The target was a DUF4255 domain-containing protein from Alphaproteobacteria.

Target sequence: MASLGAVHSMGESIIGHLRDAHQLQRQVEEGVPPEARILPDCAFRQLAGSDLAAEFTPNGNEVTLYLYRIGMDKLLRTAPDPRTPNISASRPLSLELHYLLTSWSTSAADEHTLMSWAMRELHMRPIFDRSRLLPPELWQMEETVQVTPSELKHEDMMRVWDALAPAYRLSVSYIARAVRVETVLQPAAGPVAATRFQIEELRSLASGAADDA

Starting minibinder sequence: HDYIRETWRIAAGIKDPRMRALTLQMAAYLQQARRQVNKGFRSQSDVQYSLSLVREAIQIFARLVREYGLSPRDAEKMRQAVFDVLDEIADAQ

Co-folded model of the target and the binder:
């Protein structure tokens, strides 16, 4: 069962997305003087607990993802017993993966810019389907994972950091939830028609903005 | 002709650092959307990401016009960059 690697794979997929988006934006910025660039250099890494069992001092800027809690969705179901139709009654166990996204820098401007940028990236594309899950063969074709910020109270975040060796750093809590495809979801207008409507809306907005010049 | 590159070149000529940074960000979002098109859409999620990037670029563009006095000549080039990417997304559908 590919799910043995899925927990690690989820974190690698989040980090991979951020790394790819960062690399593309940095490539666009290569043609301007360094003082005009807005996105700092940065490395991206998923951390193990052992990385945070001692002082963590990355070389340069780094954005890290640390899995600090695995939760179980108790509302999803009891284990099916056996051979009752091997259909939806045998749903996989649903996990909730709790991460700290942390930026590490000696520059406050870089630290804040990288965090804001990463949060925007995850907001723009919160759904990880098989085309974004690494490696894709660990995942069923219909599996999706939704990655959203979680409301971790600052006191609770500090308690997570209290268990770690490094001092607190600016962090945002994220939760990854598997989205199962056991119900039939029908888009109201169909994906292609909705997309064309969105494209025409965006053309109109861009024309309106240009007309104001 | 590549209006994203033209947008990037416009950014390089801007003296006001805030205006330059916003223009660069707009070009970056458009380039990221184009890269998604060039990779090929494998799901609706890829399409929606590309559209979100273009939406962010348009919001920056509107700010540049309204708050920074982007010239009509530069605004037309940058509008064309947006339209080119939207055309590419539509064609990839």
């Amino acid at each position: 069962m590919a799910s043995l690697g899925a927990v690690h794979s989820m974190g690698e997929s989040i980090i991979g997305h951020l790394r790819d988006a960062h690399q593309l934006q940095r490539q666009v910025e290569e043609g301007v003087p360094p003082e005009a660039r807005i996105l700092p250099d940065c490395a991206f890494r998923q951390l193990a607990g052992s990385d945070l069992a001692a002082e963590f001092t990355p070389n340069g800027n780094e954005v890290t993802l640390y899995l600090y809690r695995i939760g179980m969705d108790k509302l999803l179901r009891t284990a099916p017993d056996p051979r009752t139709p091997n259909i939806s009654a045998s749903r996989p166990l649903s996990l909730e993966l709790h991460y700290l996204l942390t930026s590490w820098s000696t520059s406050a401007a870089d630290e804040h810019t990288l965090m804001s940028w990463a949060m925007r990236e995850l907001h723009m594309r919160p759904i990880f389907d098989r085309s974004r899950l690494l490696p894709p063969e660990l995942w069923q074709m219909e599996e999706t994972v939704q990655v959203t910020p979680s409301e971790l109270k600052h006191e609770d975040m500090m308690r997570v950091w209290d268990a770690l060796a490094p001092a607190y750093r600016l962090s945002v809590s994220y939760i990854a939830r598997a989205v199962r495809v056991e119900t039939v979801l029908q888009p109201a207008a169909g994906p292609v028609a909705a997309t064309r409507f969105q494209i025409e809306e965006l053309r109109s907005l861009a024309s309106g903005a240009a007309d104001d010049a | 002709h590549d209006y994203i590159r033209e947008t990037w070149r416009i950014a390089a000529g801007i003296k006001d650092p805030r205006m330059r940074a916003l223009t660069l960000q707009m070009a970056a979002y458009l380039q990221q959307a184009r890269r998604q098109v060039n990779k090929g859409f494998r799901s609706q999620s890829d399409v929606q990401y590309s559209l979100s990037l273009v939406r962010e670029a348009i919001q920056i563009f509107a700010r540049l016009v309204r708050e920074y006095g982007l010239s009509p000549r530069d605004a037309e080039k940058m509008r064309q960059a947006v339209f080119d990417v939207l055309d590419e997304i539509a064609d990839a559908q």

All structures and binding effects described here were computed and await experimental confirmation.

The first mutant, Asp46Ile, replaced a helix 3 aspartate of the binder that formed a salt bridge with target Arg125. It left the binder's predicted hold far looser than that of the starting design, which remained the running best. The complex could not be modelled reliably, but isoleucine presumably deprived the arginine of an important countercharge.

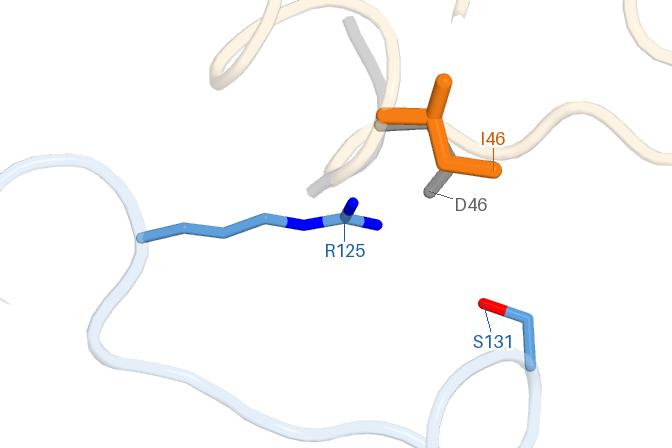
Asp46Ile is overlaid on the earlier pose, with the old side chain gray, the new one orange, and target Arg125 and Ser131 blue. The close-ups each come from a single predicted structure, whose polar contacts are dashed; the text follows the consensus of the predictions, so the two can differ.

Val54Gln changed a helix 3 valine that only grazed target Leu202. Placed in the running best, it shifted predicted binding very unfavorably. No dependable pose emerged, and a longer, polar side chain may have fitted poorly beside the leucine.

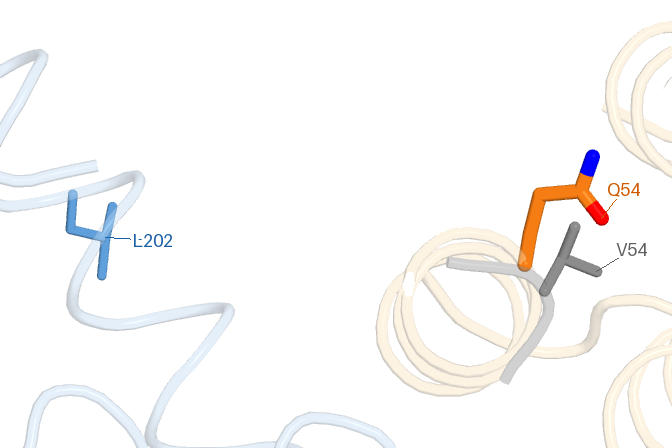
Val54Gln is shown beside target Leu202.

Asp46Met and Asp87Met together replaced the binder's salt-bridge partners for target Arg125 and Arg203, respectively. The mutant showed a large loss of predicted affinity. Its placement was uncertain, and although the result fitted a need for negative charge at binder position 46, either mutation could have contributed.

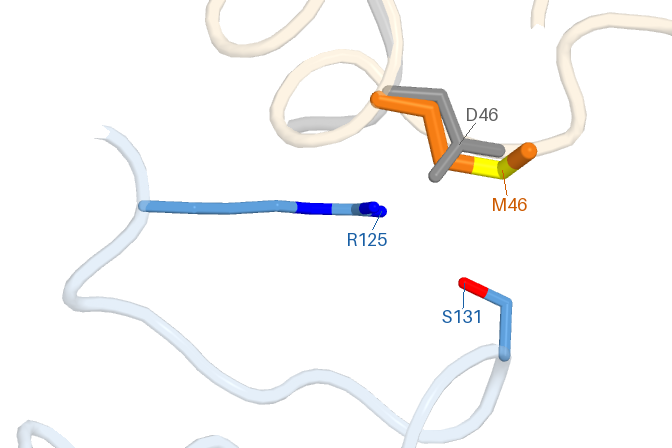
Asp46Met is overlaid on the earlier pose near target Arg125 and Ser131.

Leu53Ile altered a contact with target Met124, while the accompanying Phe83Tyr altered a helix 4 ring lying against target Arg203 and Ala206. The sequence containing both was predicted to bind about as tightly as the running best and was not kept. The pose shifted, with binder Ile53 only brushing Met124 and binder Tyr83 meeting target Arg196, Ile199 and Glu200, the last through a hydrogen bond. Hydrogen bonds to target Thr195 and Gln198 disappeared, so gains and losses may have cancelled.

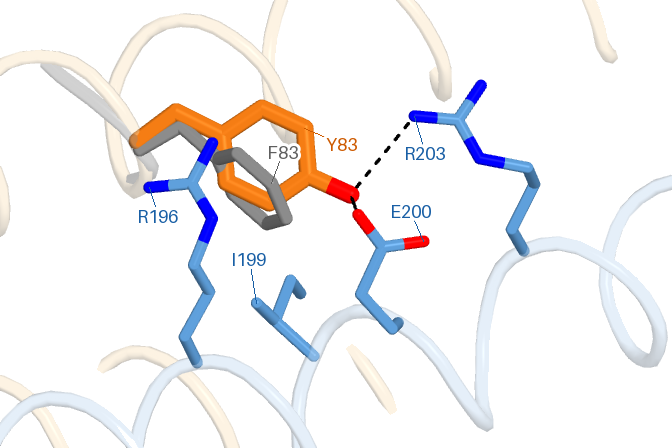
Phe83Tyr is shown with the old binder overlaid on the new pose, near target Arg196, Ile199, Glu200 and Arg203.

Gln31Phe replaced a helix 2 glutamine resting on target Val28. Relative to the running best, it was expected to bind worse. The model gave no trustworthy pose, but the rigid ring may have been too bulky despite its hydrophobic neighbor.

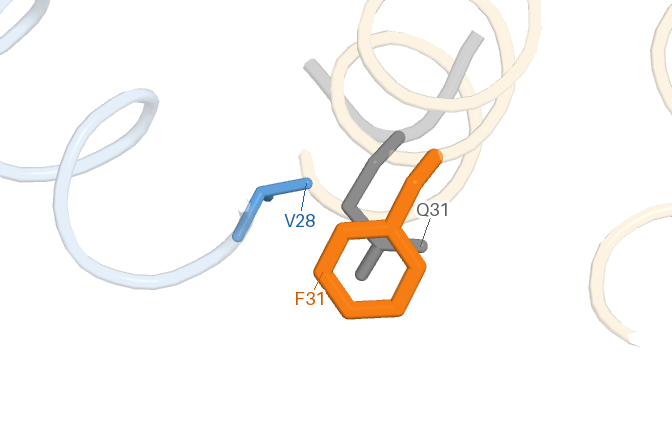
Gln31Phe is shown beside target Val28.

Ser43Asn changed a loop serine hydrogen-bonded to target Asp129, and Phe83Glu simultaneously removed the ring against target Arg203 and Ala206. The pair left the modelled hold far looser. New contacts could not be assigned, and a disturbed hydrogen bond, lost nonpolar packing or both could have been responsible.

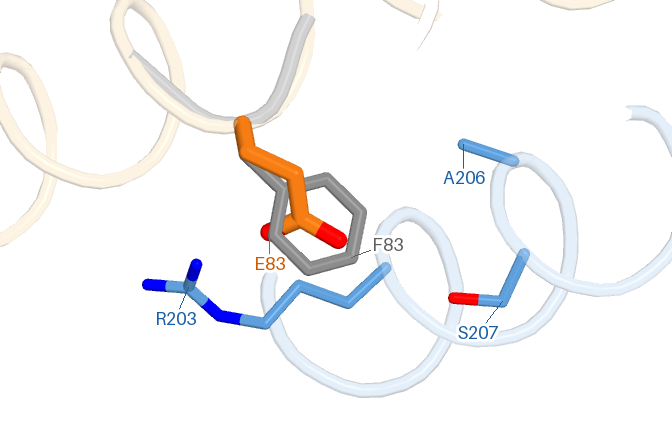
Phe83Glu is overlaid on the earlier pose near target Arg203, Ala206 and Ser207.

Val47Thr exchanged a methyl for a hydroxyl on a helix 3 residue in marginal contact with target Thr195. In the running best, it moved computed binding sharply in the unfavorable direction. No reliable complex was obtained, and the slight original contact did not explain so large an effect.

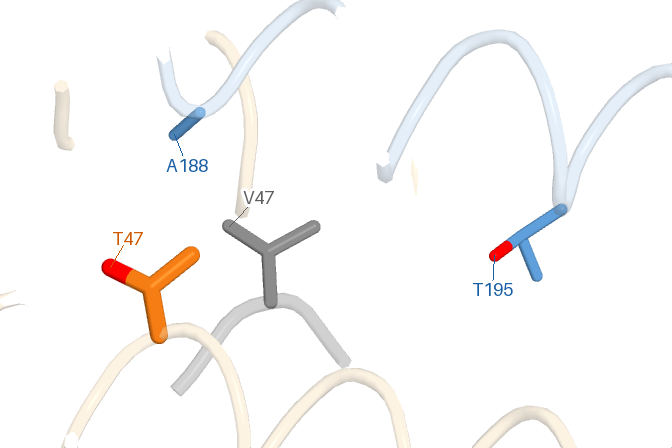
Val47Thr is shown with target Ala188 and Thr195.

Phe83Lys on its own replaced the ring contacting target Arg203 and Ala206. The result was a loss of predicted affinity. The pose was unresolved, but lysine plausibly gave up aromatic packing while bringing positive charge near the arginine.

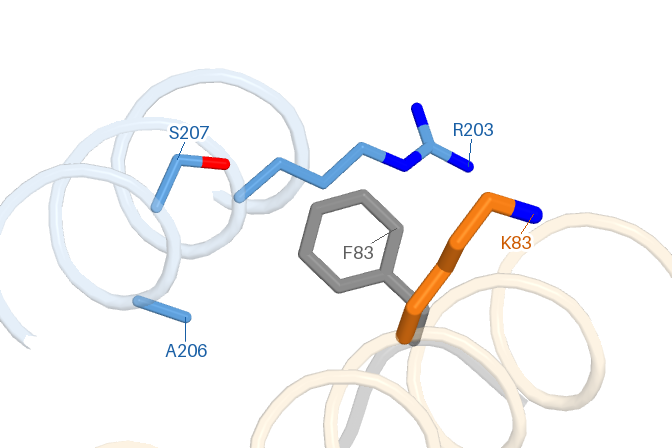
Phe83Lys is shown with target Arg203, Ala206 and Ser207.

Leu24Ala shortened a helix 2 residue touching target Val32, and Asp87Glu lengthened the acid paired with target Arg203. The sequence containing them bound more loosely in the prediction. With no well-defined complex, the effect could not be traced to either mutation, although conserving the charge did not protect this mutant.

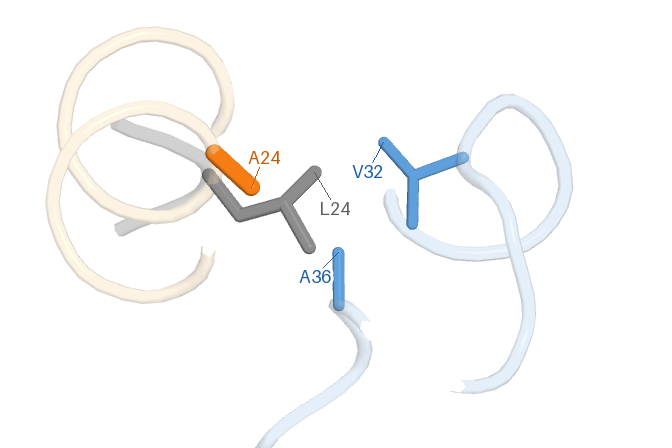
Leu24Ala is shown with target Val32 and Ala36.

Leu51Ala trimmed a helix 3 leucine seated against target Gln198 and Leu202. It was expected to bind far worse than the running best. The binder could not be placed with confidence, and alanine was probably too small to preserve that packing.

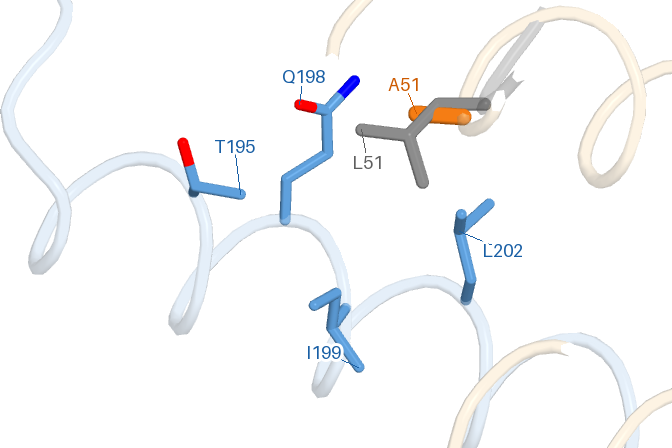
Leu51Ala is shown with target Thr195, Gln198, Ile199 and Leu202.

Val65Met and Gln93Arg changed a helix 3 valine against target Asp212 and Ala213 and the binder's terminal glutamine against target Thr195. Together they loosened the predicted hold. No clear pose showed whether added bulk, added charge or both were at fault.

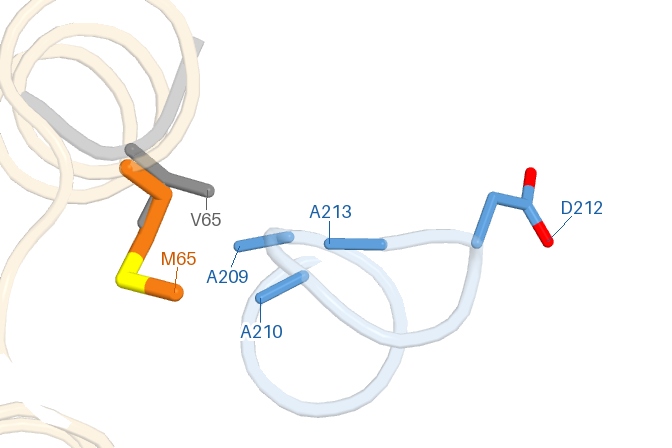
Val65Met is shown with target Ala209, Ala210, Asp212 and Ala213.

Trp8Arg replaced a helix 1 tryptophan lying on target Val28, Gly31 and Val32, while Gln32Met replaced a helix 2 glutamine touching target Leu24. Introduced together, they shifted predicted binding favorably, and the mutant became the running best. Binder Met32 contacted target Leu24 and Gln25, whereas binder Arg8 found no consistent partner. Binder Ala28 lost contact with target Gln25, and binder Arg66 lost its salt bridge to target Asp212. Methionine may have suited the partly nonpolar helical surface, but neither mutation was tested alone.

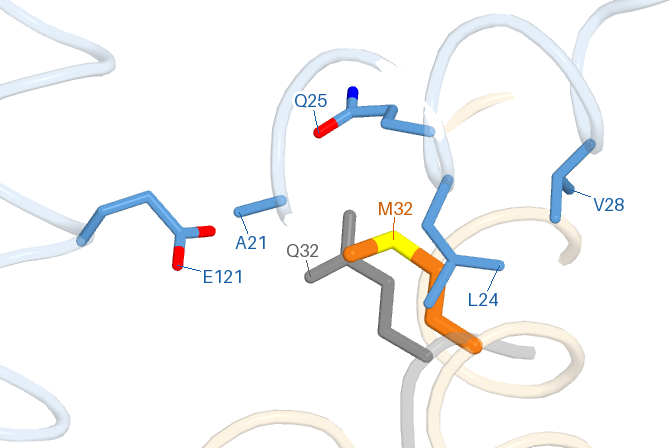
Gln32Met is shown with target Ala21, Leu24, Gln25, Val28 and Glu121.

Arg79Met changed a helix 4 arginine that leaned on target Ala210. Predicted affinity was roughly at parity with the running best, and the mutation was not carried forward. The methionine touched target Ala206 and Ala210, suggesting that this site used the side chain's nonpolar length more than its charge.

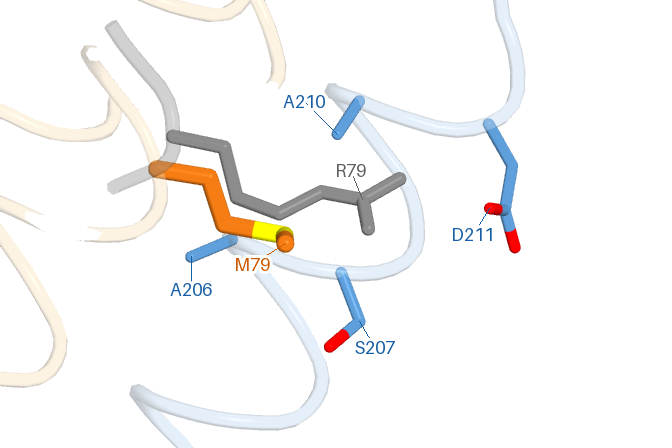
Arg79Met is shown with target Ala206, Ser207, Ala210 and Asp211.

Ala75Glu and Leu86Phe both fell in helix 4, where the alanine skimmed target Ala210 and Ala213 and the leucine nestled among target Ile199, Leu202 and Arg203. The sequence carrying them was computed to bind far more loosely. No credible pose resulted, but the ring may have crowded the leucine's site, or the glutamate may have been ill suited to nonpolar neighbors.

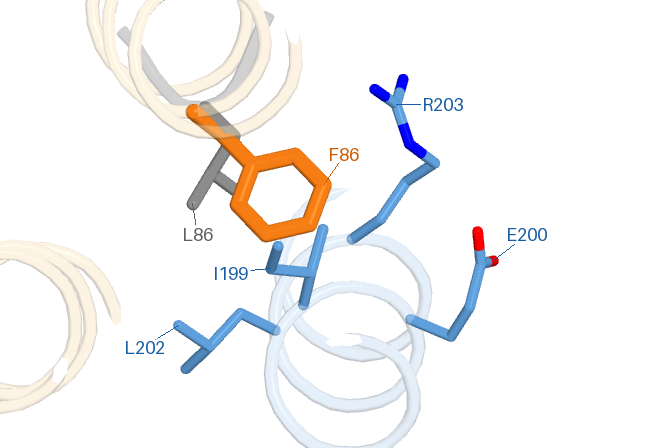
Leu86Phe is shown with target Ile199, Glu200, Leu202 and Arg203.

Leu24Asn put a polar amide in place of the leucine touching target Val32. It was expected to bind better than the running best and was retained. Binder Asn24 reached target Val32 and Ala36, and binder Met32 gained contact with target Val28. Binder Ser43 added a hydrogen bond to target Ser131, and the salt bridge from binder Arg66 to target Asp212 returned. The benefit may thus have been spread across the interface, and leucine was apparently not essential here.

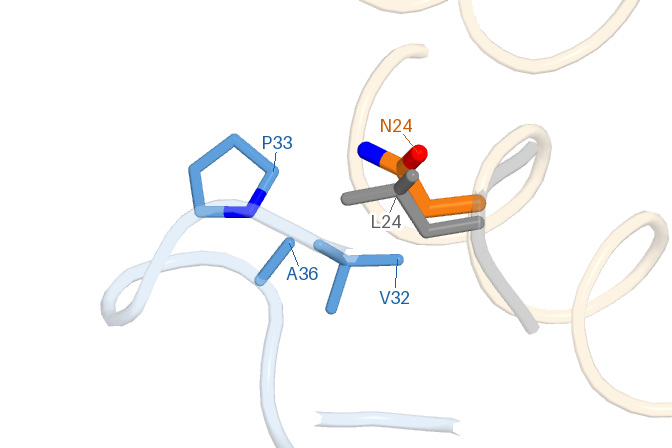
Leu24Asn is shown with target Val32, Pro33 and Ala36.

Ser52Asn enlarged a helix 3 residue that touched target Met124 and hydrogen-bonded to its backbone. It tightened the predicted hold and joined the running best. Asparagine kept both interactions, so the local contacts did not explain the gain. Elsewhere, binder Arg8 gained a hydrogen bond to the backbone of target Val28 and a contact with target Val32. These may have helped, although binder Asn24 lost its contacts and binder Arg42 approached the like-charged target Arg132.

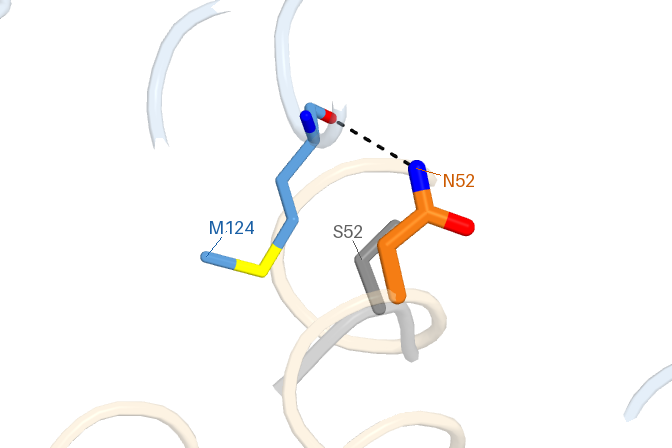
Ser52Asn is shown beside target Met124.

Val54Tyr enlarged the valine at the edge of target Leu202, and Phe83Gln removed the ring against target Arg203 and Ala206. Placed in the running best, they shifted modelled binding very unfavorably. The complex was too uncertain to interpret, but the result agreed with the earlier single mutations that enlarged binder position 54 or removed the ring at 83.

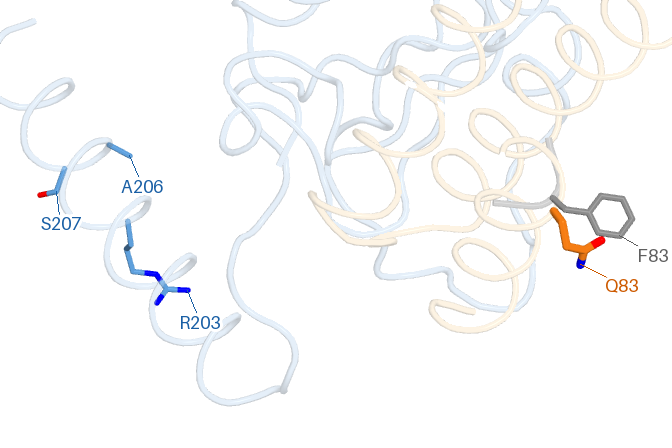
Phe83Gln is shown with target Arg203, Ala206 and Ser207.

Gln25Phe replaced a binder helix 2 glutamine that hydrogen-bonded to the target's own Gln25 and touched target Ile38. The mutant lost predicted affinity and was set aside. Phenylalanine kept the Ile38 contact but could not form the hydrogen bond, a likely cause of the decline. Binder Arg8 also lost its contacts, and binder Glu56 its salt bridge to target Arg120. New interactions of binder Asn24 with target Val32 and binder Tyr29 with target Arg120 apparently did not compensate.

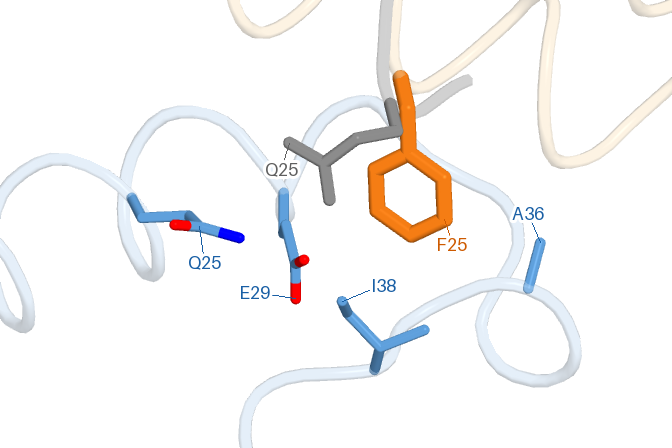
Gln25Phe is shown with target Gln25, Glu29, Ala36 and Ile38.

The best design overall carried Trp8Arg, Leu24Asn, Gln32Met and Ser52Asn. It had a confidently modelled interface and was predicted to bind far better than the starting design.

Final sequence: HDYIRETRRIAAGIKDPRMRALTNQMAAYLQMARRQVNKGFRSQSDVQYSLNLVREAIQIFARLVREYGLSPRDAEKMRQAVFDVLDEIADAQ

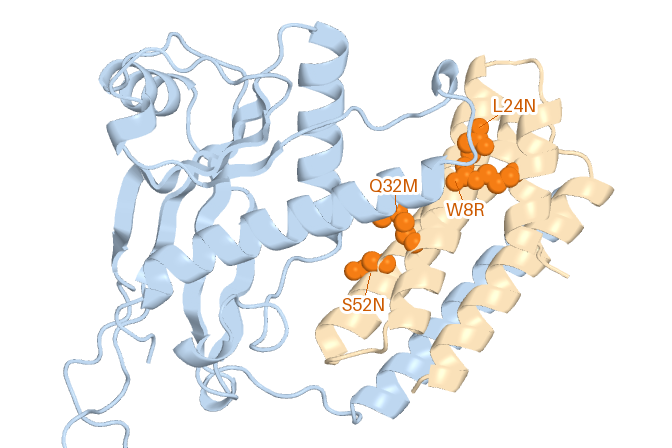
The final complex is shown with the target pale blue, the binder pale orange and the mutated side chains as orange spheres.

Overall, the predictions favored a binder that preserved its helix 3 and helix 4 contacts with two target regions. Around target Met124 and Arg125, they favored an acid at binder position 46 and a hydrogen-bonding asparagine at 52. Along the target helix from Thr195 to Ala210, they favored nonpolar binder side chains: leucine at 51, valines at 47 and 54, and an aromatic ring at 83, with arginine or methionine tolerated at 79. Support for keeping binder Ser43, Leu86 and Asp87 came only from their contacts and from paired mutations. Facing target Leu24 to Ile38, the preferred binder had asparagine at 24, glutamines at 25 and 31, and Met32 together with Arg8. The changes to avoid were removing the charge at 46, shrinking 51, placing polar residues at 47 or 54, losing the ring at 83, and introducing phenylalanine at 25 or 31.